Side-chain replacements in a minibinder against TusB

The target was TusB, a small sulfur-relay protein from Candidatus Hamiltonella defensa. Its site spanned an exposed helix, the N-terminus and the C-terminal strand.

Target sequence: MLYTLSRSPYRADCLALSHFLSKDDDLLFMQDGVIALLNKSYFFKCHELTNVFILEEDLMARGLQFFMPKEARRINYQDFVQLTIKHKQHIAW

Starting binder, 86 residues: MSLLEVLENPRYAPAFRALRDAIRTDSDAEIERSADRVVALAPVEATGILVRFLRRIARSTGPPKAPNLFRFLRALERRYGARAHQ

Co-folded model of the target and the binder:
């Protein structure tokens, strides 16, 4: 499953996502969803559960590159397209 | 009752796992069985919270991206509607 986190209108919705994750999933933080990286405990919880990616273009546009956890893998738009091909289903959180 | 209270309650956790598993399968039979499992494991209030949450995720996702989410949501809605009238 590909999960994309692009908006988080409620903090509880972000916390709920970690309950859906499995080792065979990929989780992409993109758009305003990259702001969730400021919650280090949430990021590391997701990182333990699945493969976590951050869209570099959205990270840079918000000036968050200095807050990116070392464990997070930055990807470009072409890598994002490959994630959409890899997974049969995509859920936008 | 909140979504997090449902998700973090050990009594209802198996119902949530059934939901998580259901959205990964192409089998209509497995989708229907998973919806049966949710309503068997969770009370009507908790099932309603899950339905409202899934409706919100479905609105942001759209059917072409996750068809099994929509199949499962429809199966769960049929059962939830029936239980809510009892």
């Amino acid at each position: 499953m590909l999960y994309t986190l692009s908006r988080s209108p409620y903090r509880a919705d972000c916390l709920a996502l970690s309950h859906f994750l499995s080792k065979d999933d990929d989780l992409l933080f993109m758009q305003d969803g990259v702001i969730a990286l400021l919650n280090k405990s949430y990021f590391f919880k997701c990182h333990e559960l699945t493969n976590v990616f951050i869209l570099e273009e959205d990270l840079m546009a918000r000036g968050l590159q200095f807050f990116m956890p070392k464990e997070a893998r930055r990807i470009n738009y072409q890598d994002f397209v490959q994630l959409t091909i890899k997974h049969k289903q995509h859920i936008a959180w | 009752m909140s979504l997090l209270e449902v998700l973090e309650n050990p009594r209802y956790a198996p119902a949530f796992r059934a939901l998580r598993d259901a959205i990964r399968t192409d089998s209509d039979a497995e989708i229907e069985r998973s919806a049966d499992r949710v309503v068997a494991l969770a009370p009507v209030e908790a099932t309603g919270i899950l339905v409202r949450f899934l409706r919100r995720i479905a609105r942001s996702t759209g059917p072409p991206k996750a068809p099994n989410l929509f199949r499962f949501l429809r199966a769960l809605e049929r059962r939830y509607g029936a239980r809510a009238h009892q």

Every structure and outcome here was computed, and none was measured. Initially, binder helices 1 and 2 covered target L15, A16, H19 and F20, while helix 4, the next loop and the start of helix 5 followed target Q89 to W93. All replacements were made in the binder, each time in the best design so far, called the current lead.

1. The L4->R/A66->Q design was predicted to bind less avidly than the start, which remained the lead. In helix 1, L4 had covered target L15 and A16, whereas arginine reached only L15. In the loop, Q66 settled against target I91, but neighbouring P67 slipped off target Q89. A charge may have suited the nonpolar patch poorly, though either replacement could have been responsible.

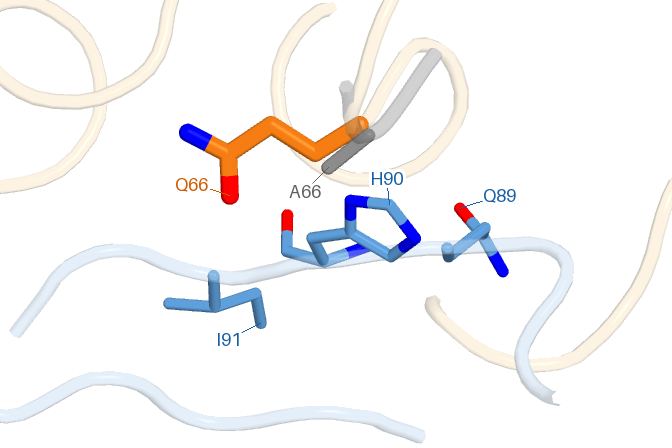
A66->Q beside target Q89, H90 and I91, with the old side chain gray, the new one orange and target residues blue. Dashes in these pictures mark polar contacts in a single prediction; the text goes by what most predictions agree on, which may be fewer bonds.

2. Introducing F16->H/K65->S left predicted binding intact, and the lead stood. F16 in helix 2 had rested against target H19 and F20, while histidine found no lasting contact, a loss with surprisingly little effect. S65 retained the loop's hydrogen bond to target H90, presumably because a bond between backbones does not need the lysine side chain.

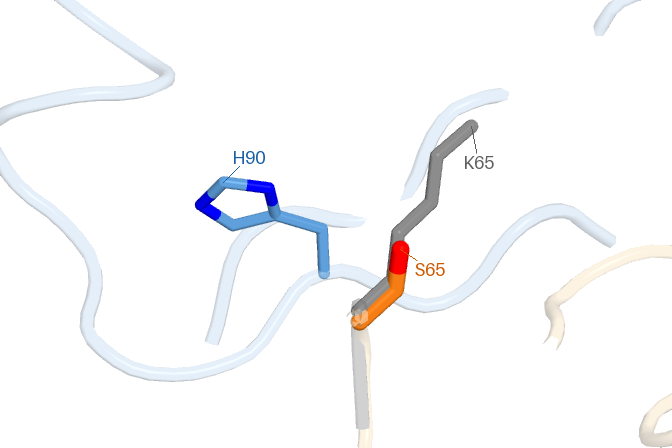
K65->S next to target H90.

3. Next came L3->K/L19->I, which greatly improved modelled binding and became the current lead. Position 3 in helix 1 traded nonpolar contact with target A16 for a salt bridge to target D13. In helix 2, isoleucine stayed against target F20 as leucine had, and binder I23 joined it there. Charge pairing or repacking could have helped, but neither replacement was tested alone.

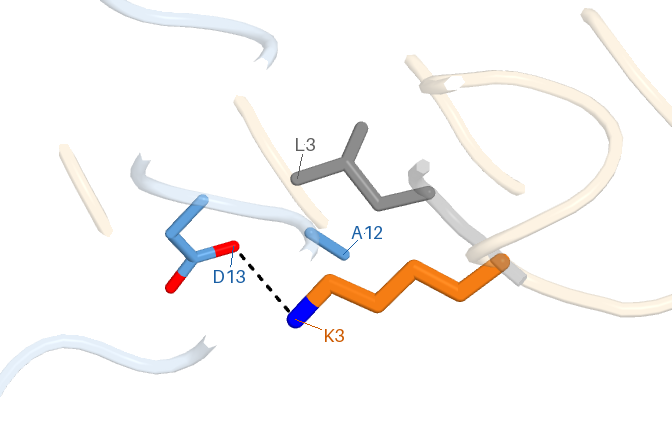
L3->K near target A12 and D13, with the old binder laid onto the new pose.

4. For L7->A/S60->R, computed binding was stronger than the current lead's, and both were carried forward. The smaller A7 still touched target A12 and added a hydrogen bond from its backbone to target H19. In helix 4, S60 had bonded to the backbone of target A92, and arginine reached that of W93 too. The added bonds may have outweighed its closeness to the positive target R7.

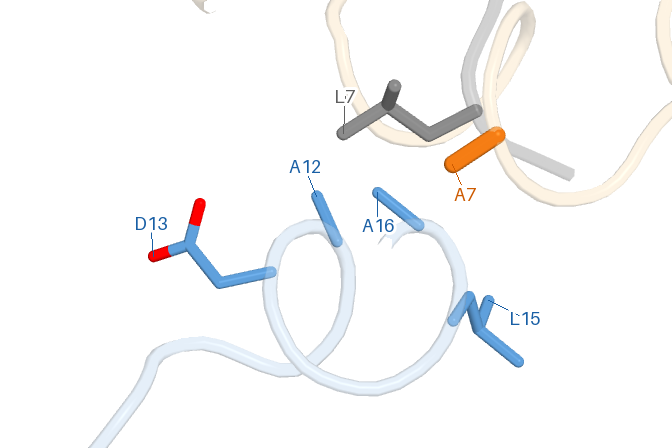
L7->A with target A12, D13, L15 and A16.

5. With K3->L/A13->V/F53->L/I57->V, predicted binding rose, making this the current lead. K3 by now only lay against target A12, while leucine contacted both A12 and D13. The smaller L53 and V57 kept helix 4 on target W93, although position 53 let go of target A16. Binder position 13 merely grazed target H19, before and after. These modest changes did not clearly explain the gain.

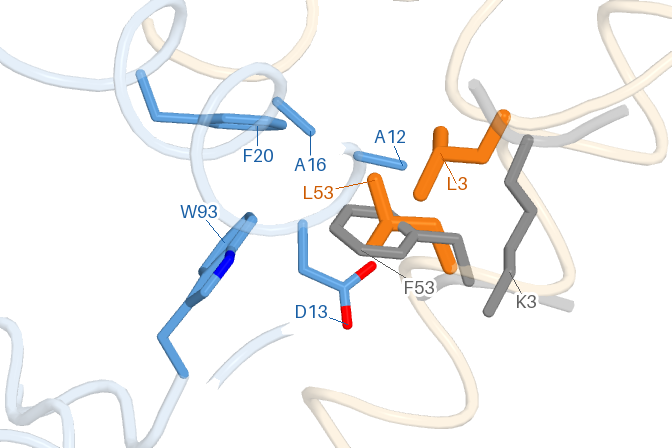
F53->L and K3->L among target A12, D13, A16, F20 and W93.

6. The A7->Y/R24->M design was expected to bind about as well as the current lead and was not kept. Tyrosine exchanged alanine's contact with target L15 for A12 and A16, and hydrogen-bonded to target D13. Methionine lay against target M1 but gave up arginine's salt bridge to target D25 and its bond to the F20 backbone. Gains and losses may have cancelled.

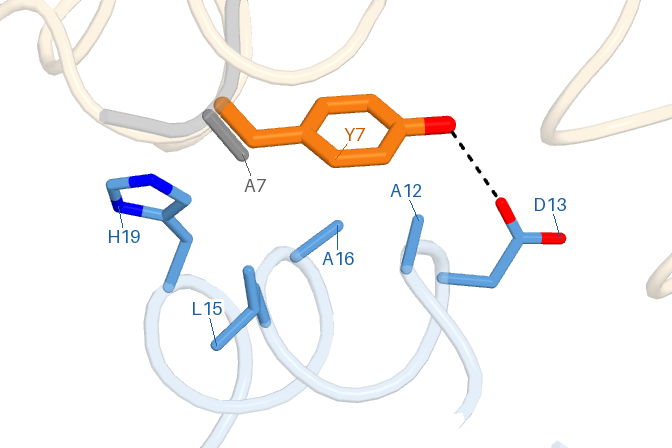
A7->Y alongside target A12, D13, L15, A16 and H19.

7. Introducing L3->K/E8->W/R20->I/R24->H sharply lowered predicted binding, so the lead was unchanged. The binder could not be placed reliably, leaving no new contacts to interpret. In the lead, E8 and R24 had formed salt bridges with target R11 and D25, and R20 had leaned on target F20. Removing both charge pairs together was a plausible cause.

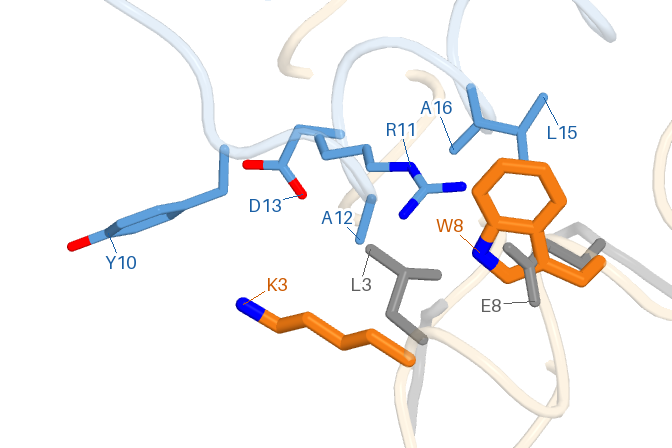
E8->W and L3->K laid onto the earlier design's pose, near target R11, A12, D13 and L15.

8. The pair E8->P/L54->K made modelled binding far worse and was discarded. No dependable binding arrangement emerged. Proline could not reproduce E8's salt bridge to target R11 and may have distorted helix 1. L54 had hardly reached target F20, so any harm from lysine there more likely came from disturbing the binder's own packing.

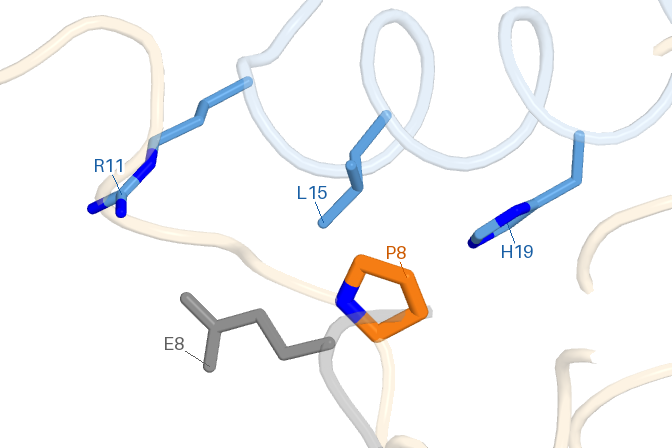
E8->P laid onto the earlier design's pose, with target R11, L15 and H19.

9. For A66->S/N68->S, computed binding matched that of the current lead, which stayed. A66 had only skimmed the target's terminal strand, whereas serine touched and hydrogen-bonded to target Q89. S68, in helix 5, kept its backbone bond to that glutamine and exchanged packing for another hydrogen bond. Such bonds compete with water, which may be why they added little.

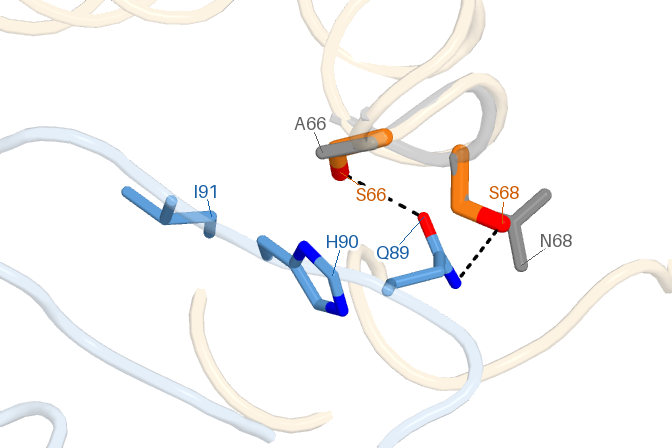
A66->S and N68->S beside target Q89, H90 and I91.

10. Given L4->K/R20->K, predicted binding stayed level, and neither replacement was adopted. K4 largely withdrew from the target helix, where leucine had met R11 and A12, and binder E8 lost its salt bridge. K20 still lay along target F20 and added hydrogen bonds to target S22 and the L21 backbone, perhaps compensating.

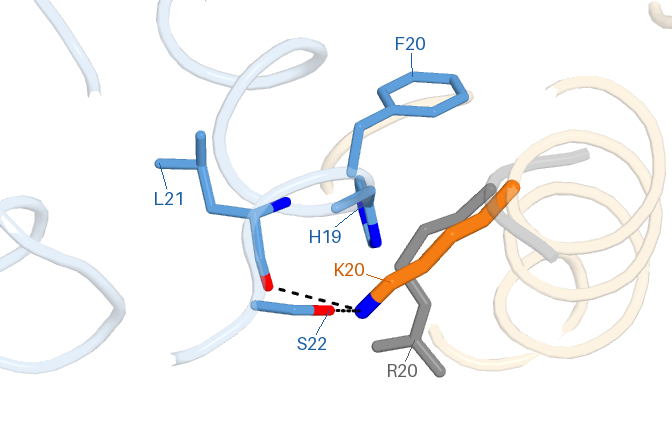
R20->K with target H19, F20, L21 and S22.

11. The A66->N/N68->S design was predicted to bind about as avidly as the current lead and did not displace it. Unlike alanine, N66 engaged target Q89, I91 and the H90 backbone. S68 hydrogen-bonded to target Q89, but the former backbone bond at that position was lost, as was binder P67's contact. This stretch seemed to rearrange its hold without tightening it.

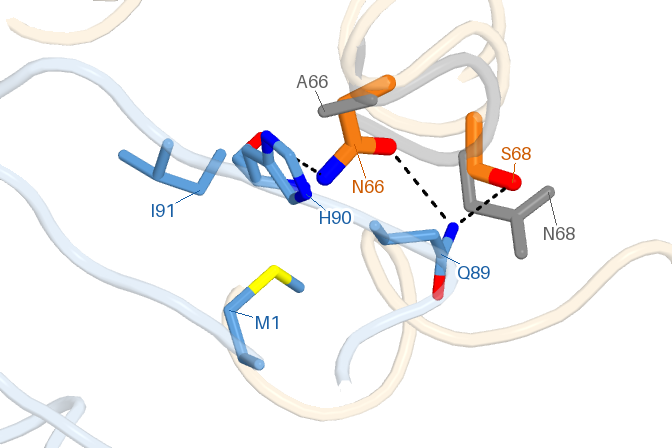
A66->N and N68->S near target M1, Q89, H90 and I91.

12. Introducing L3->K/R20->P/I23->K/L54->Y cut predicted binding severely, and the lead held. The complex was too uncertain to read. Previously R20 had lain on target F20, while I23 had touched target M1 and bonded through its backbone to target Q89. A proline within helix 2 and a charge at nonpolar position 23 were reasonable suspects, though neither was isolated.

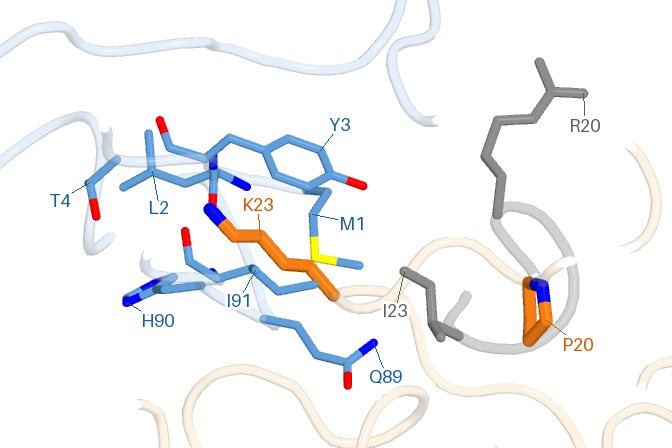
I23->K and R20->P laid onto the earlier design's pose, near target M1, Y3, Q89 and I91.

13. The combination L4->Y/R17->Y left modelled binding much the same and was set aside. Tyrosine added target L15 to leucine's contacts with target R11 and A12, but binder E8 lost its hold on both R11 and L15, suggesting an even trade. Position 17 in helix 2 only brushed target H19 with either side chain.

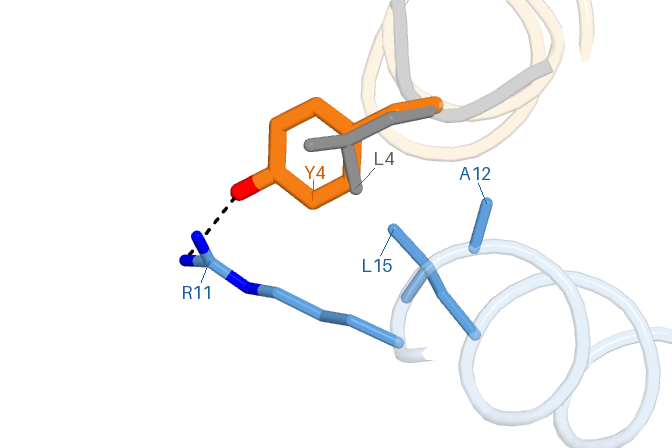
L4->Y beside target R11, A12 and L15.

14. For A7->W/R20->L/R60->W/A66->T, computed binding was far weaker than that of the current lead, which was retained. W7 added contact with target A16, and T66 with target I91. However, L20 scarcely reached target F20, and W60 lay against target R7, abandoning arginine's bonds to the target backbone at A92 and W93. Binder E8's salt bridge also went. The extra nonpolar bulk apparently could not cover those losses.

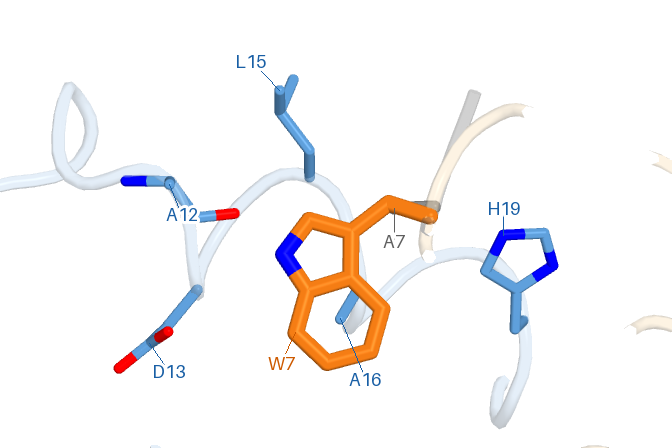
A7->W among target A12, D13, L15, A16 and H19.

15. With L4->F/I19->L, predicted binding held steady, and the lead did not change. Like tyrosine, F4 extended to target L15 while binder E8 lost its contacts. L19 sat against target F20 as isoleucine had, which suggested that either isomer could serve there.

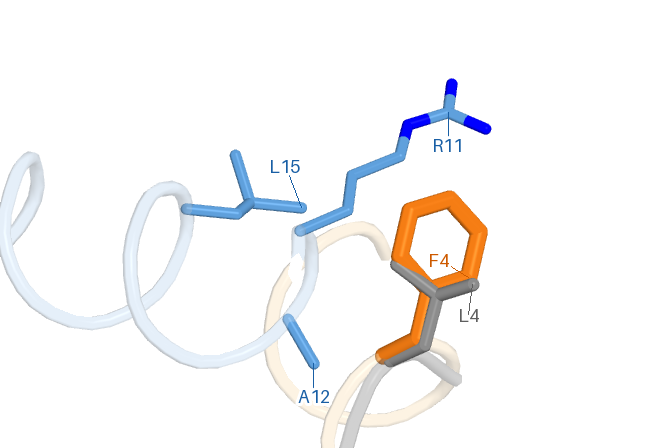
L4->F next to target R11, A12 and L15.

16. The V13->D/K65->Q/A66->N/Q86->A design was expected to bind less avidly than the current lead and was dropped. Position 65 lost its backbone pairing with target H90 and shifted to target I91 and A92. N66 bonded to the H90 backbone instead, but binder P67 and N68 left target Q89. Binder positions 13 and 86 had little or no target contact either way, so the displaced loop seemed the likeliest cause.

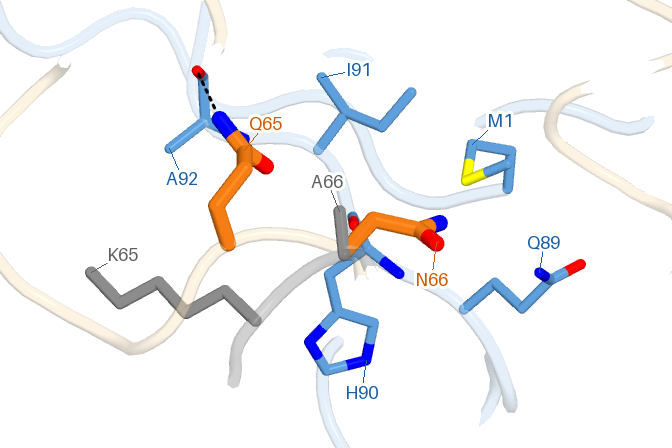
K65->Q and A66->N near target M1 and Q89 to A92, with the old binder laid onto the new pose.

The best overall was design 5, predicted to bind far better than the start. Its net replacements were L7->A/A13->V/L19->I/F53->L/I57->V/S60->R.

Final sequence: MSLLEVAENPRYVPAFRAIRDAIRTDSDAEIERSADRVVALAPVEATGILVRLLRRVARRTGPPKAPNLFRFLRALERRYGARAHQ

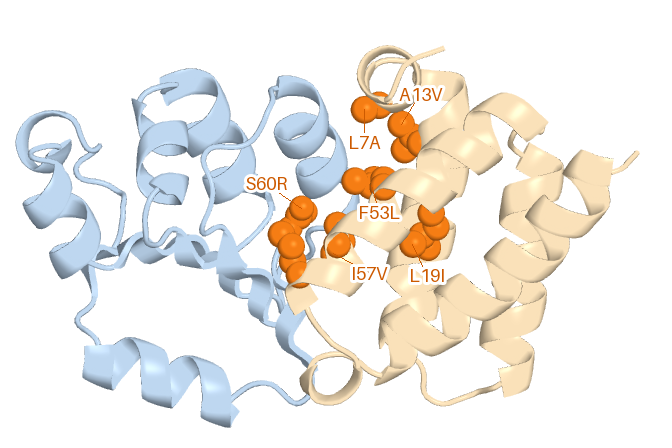
The whole final complex, with the target pale blue, the binder pale orange and side chains that differ from the start as orange spheres.

For this target, the predictions favored a nonpolar centre with charge pairs around it. Binder F16, I19 and the long stem of R20 surrounded target F20, I23 covered target M1, and aliphatic L53 and V57 met target W93. At the edges, binder E8, R24, D26 and R56 paired with target R11, D25, K88 and D13, respectively. Along the target's C-terminus, the favored arrangement used backbone hydrogen bonds from binder positions 65 and 68, plus a long hydrogen-bond donor, arginine, at 60.

There was room for variation: aromatics at binder position 4, tyrosine at 7, histidine at 16, lysine at 20 and extra polar contacts at 66 all appeared in designs with unchanged predicted binding. The predictions disfavored designs that put proline in the contacting helices, placed lysine at nonpolar position 23 or 54, removed several salt bridges together, made both 20 and 60 hydrophobic, or shifted the loop along the target strand. Because replacements always came in groups, these cautions apply more firmly to the combinations than to any single residue.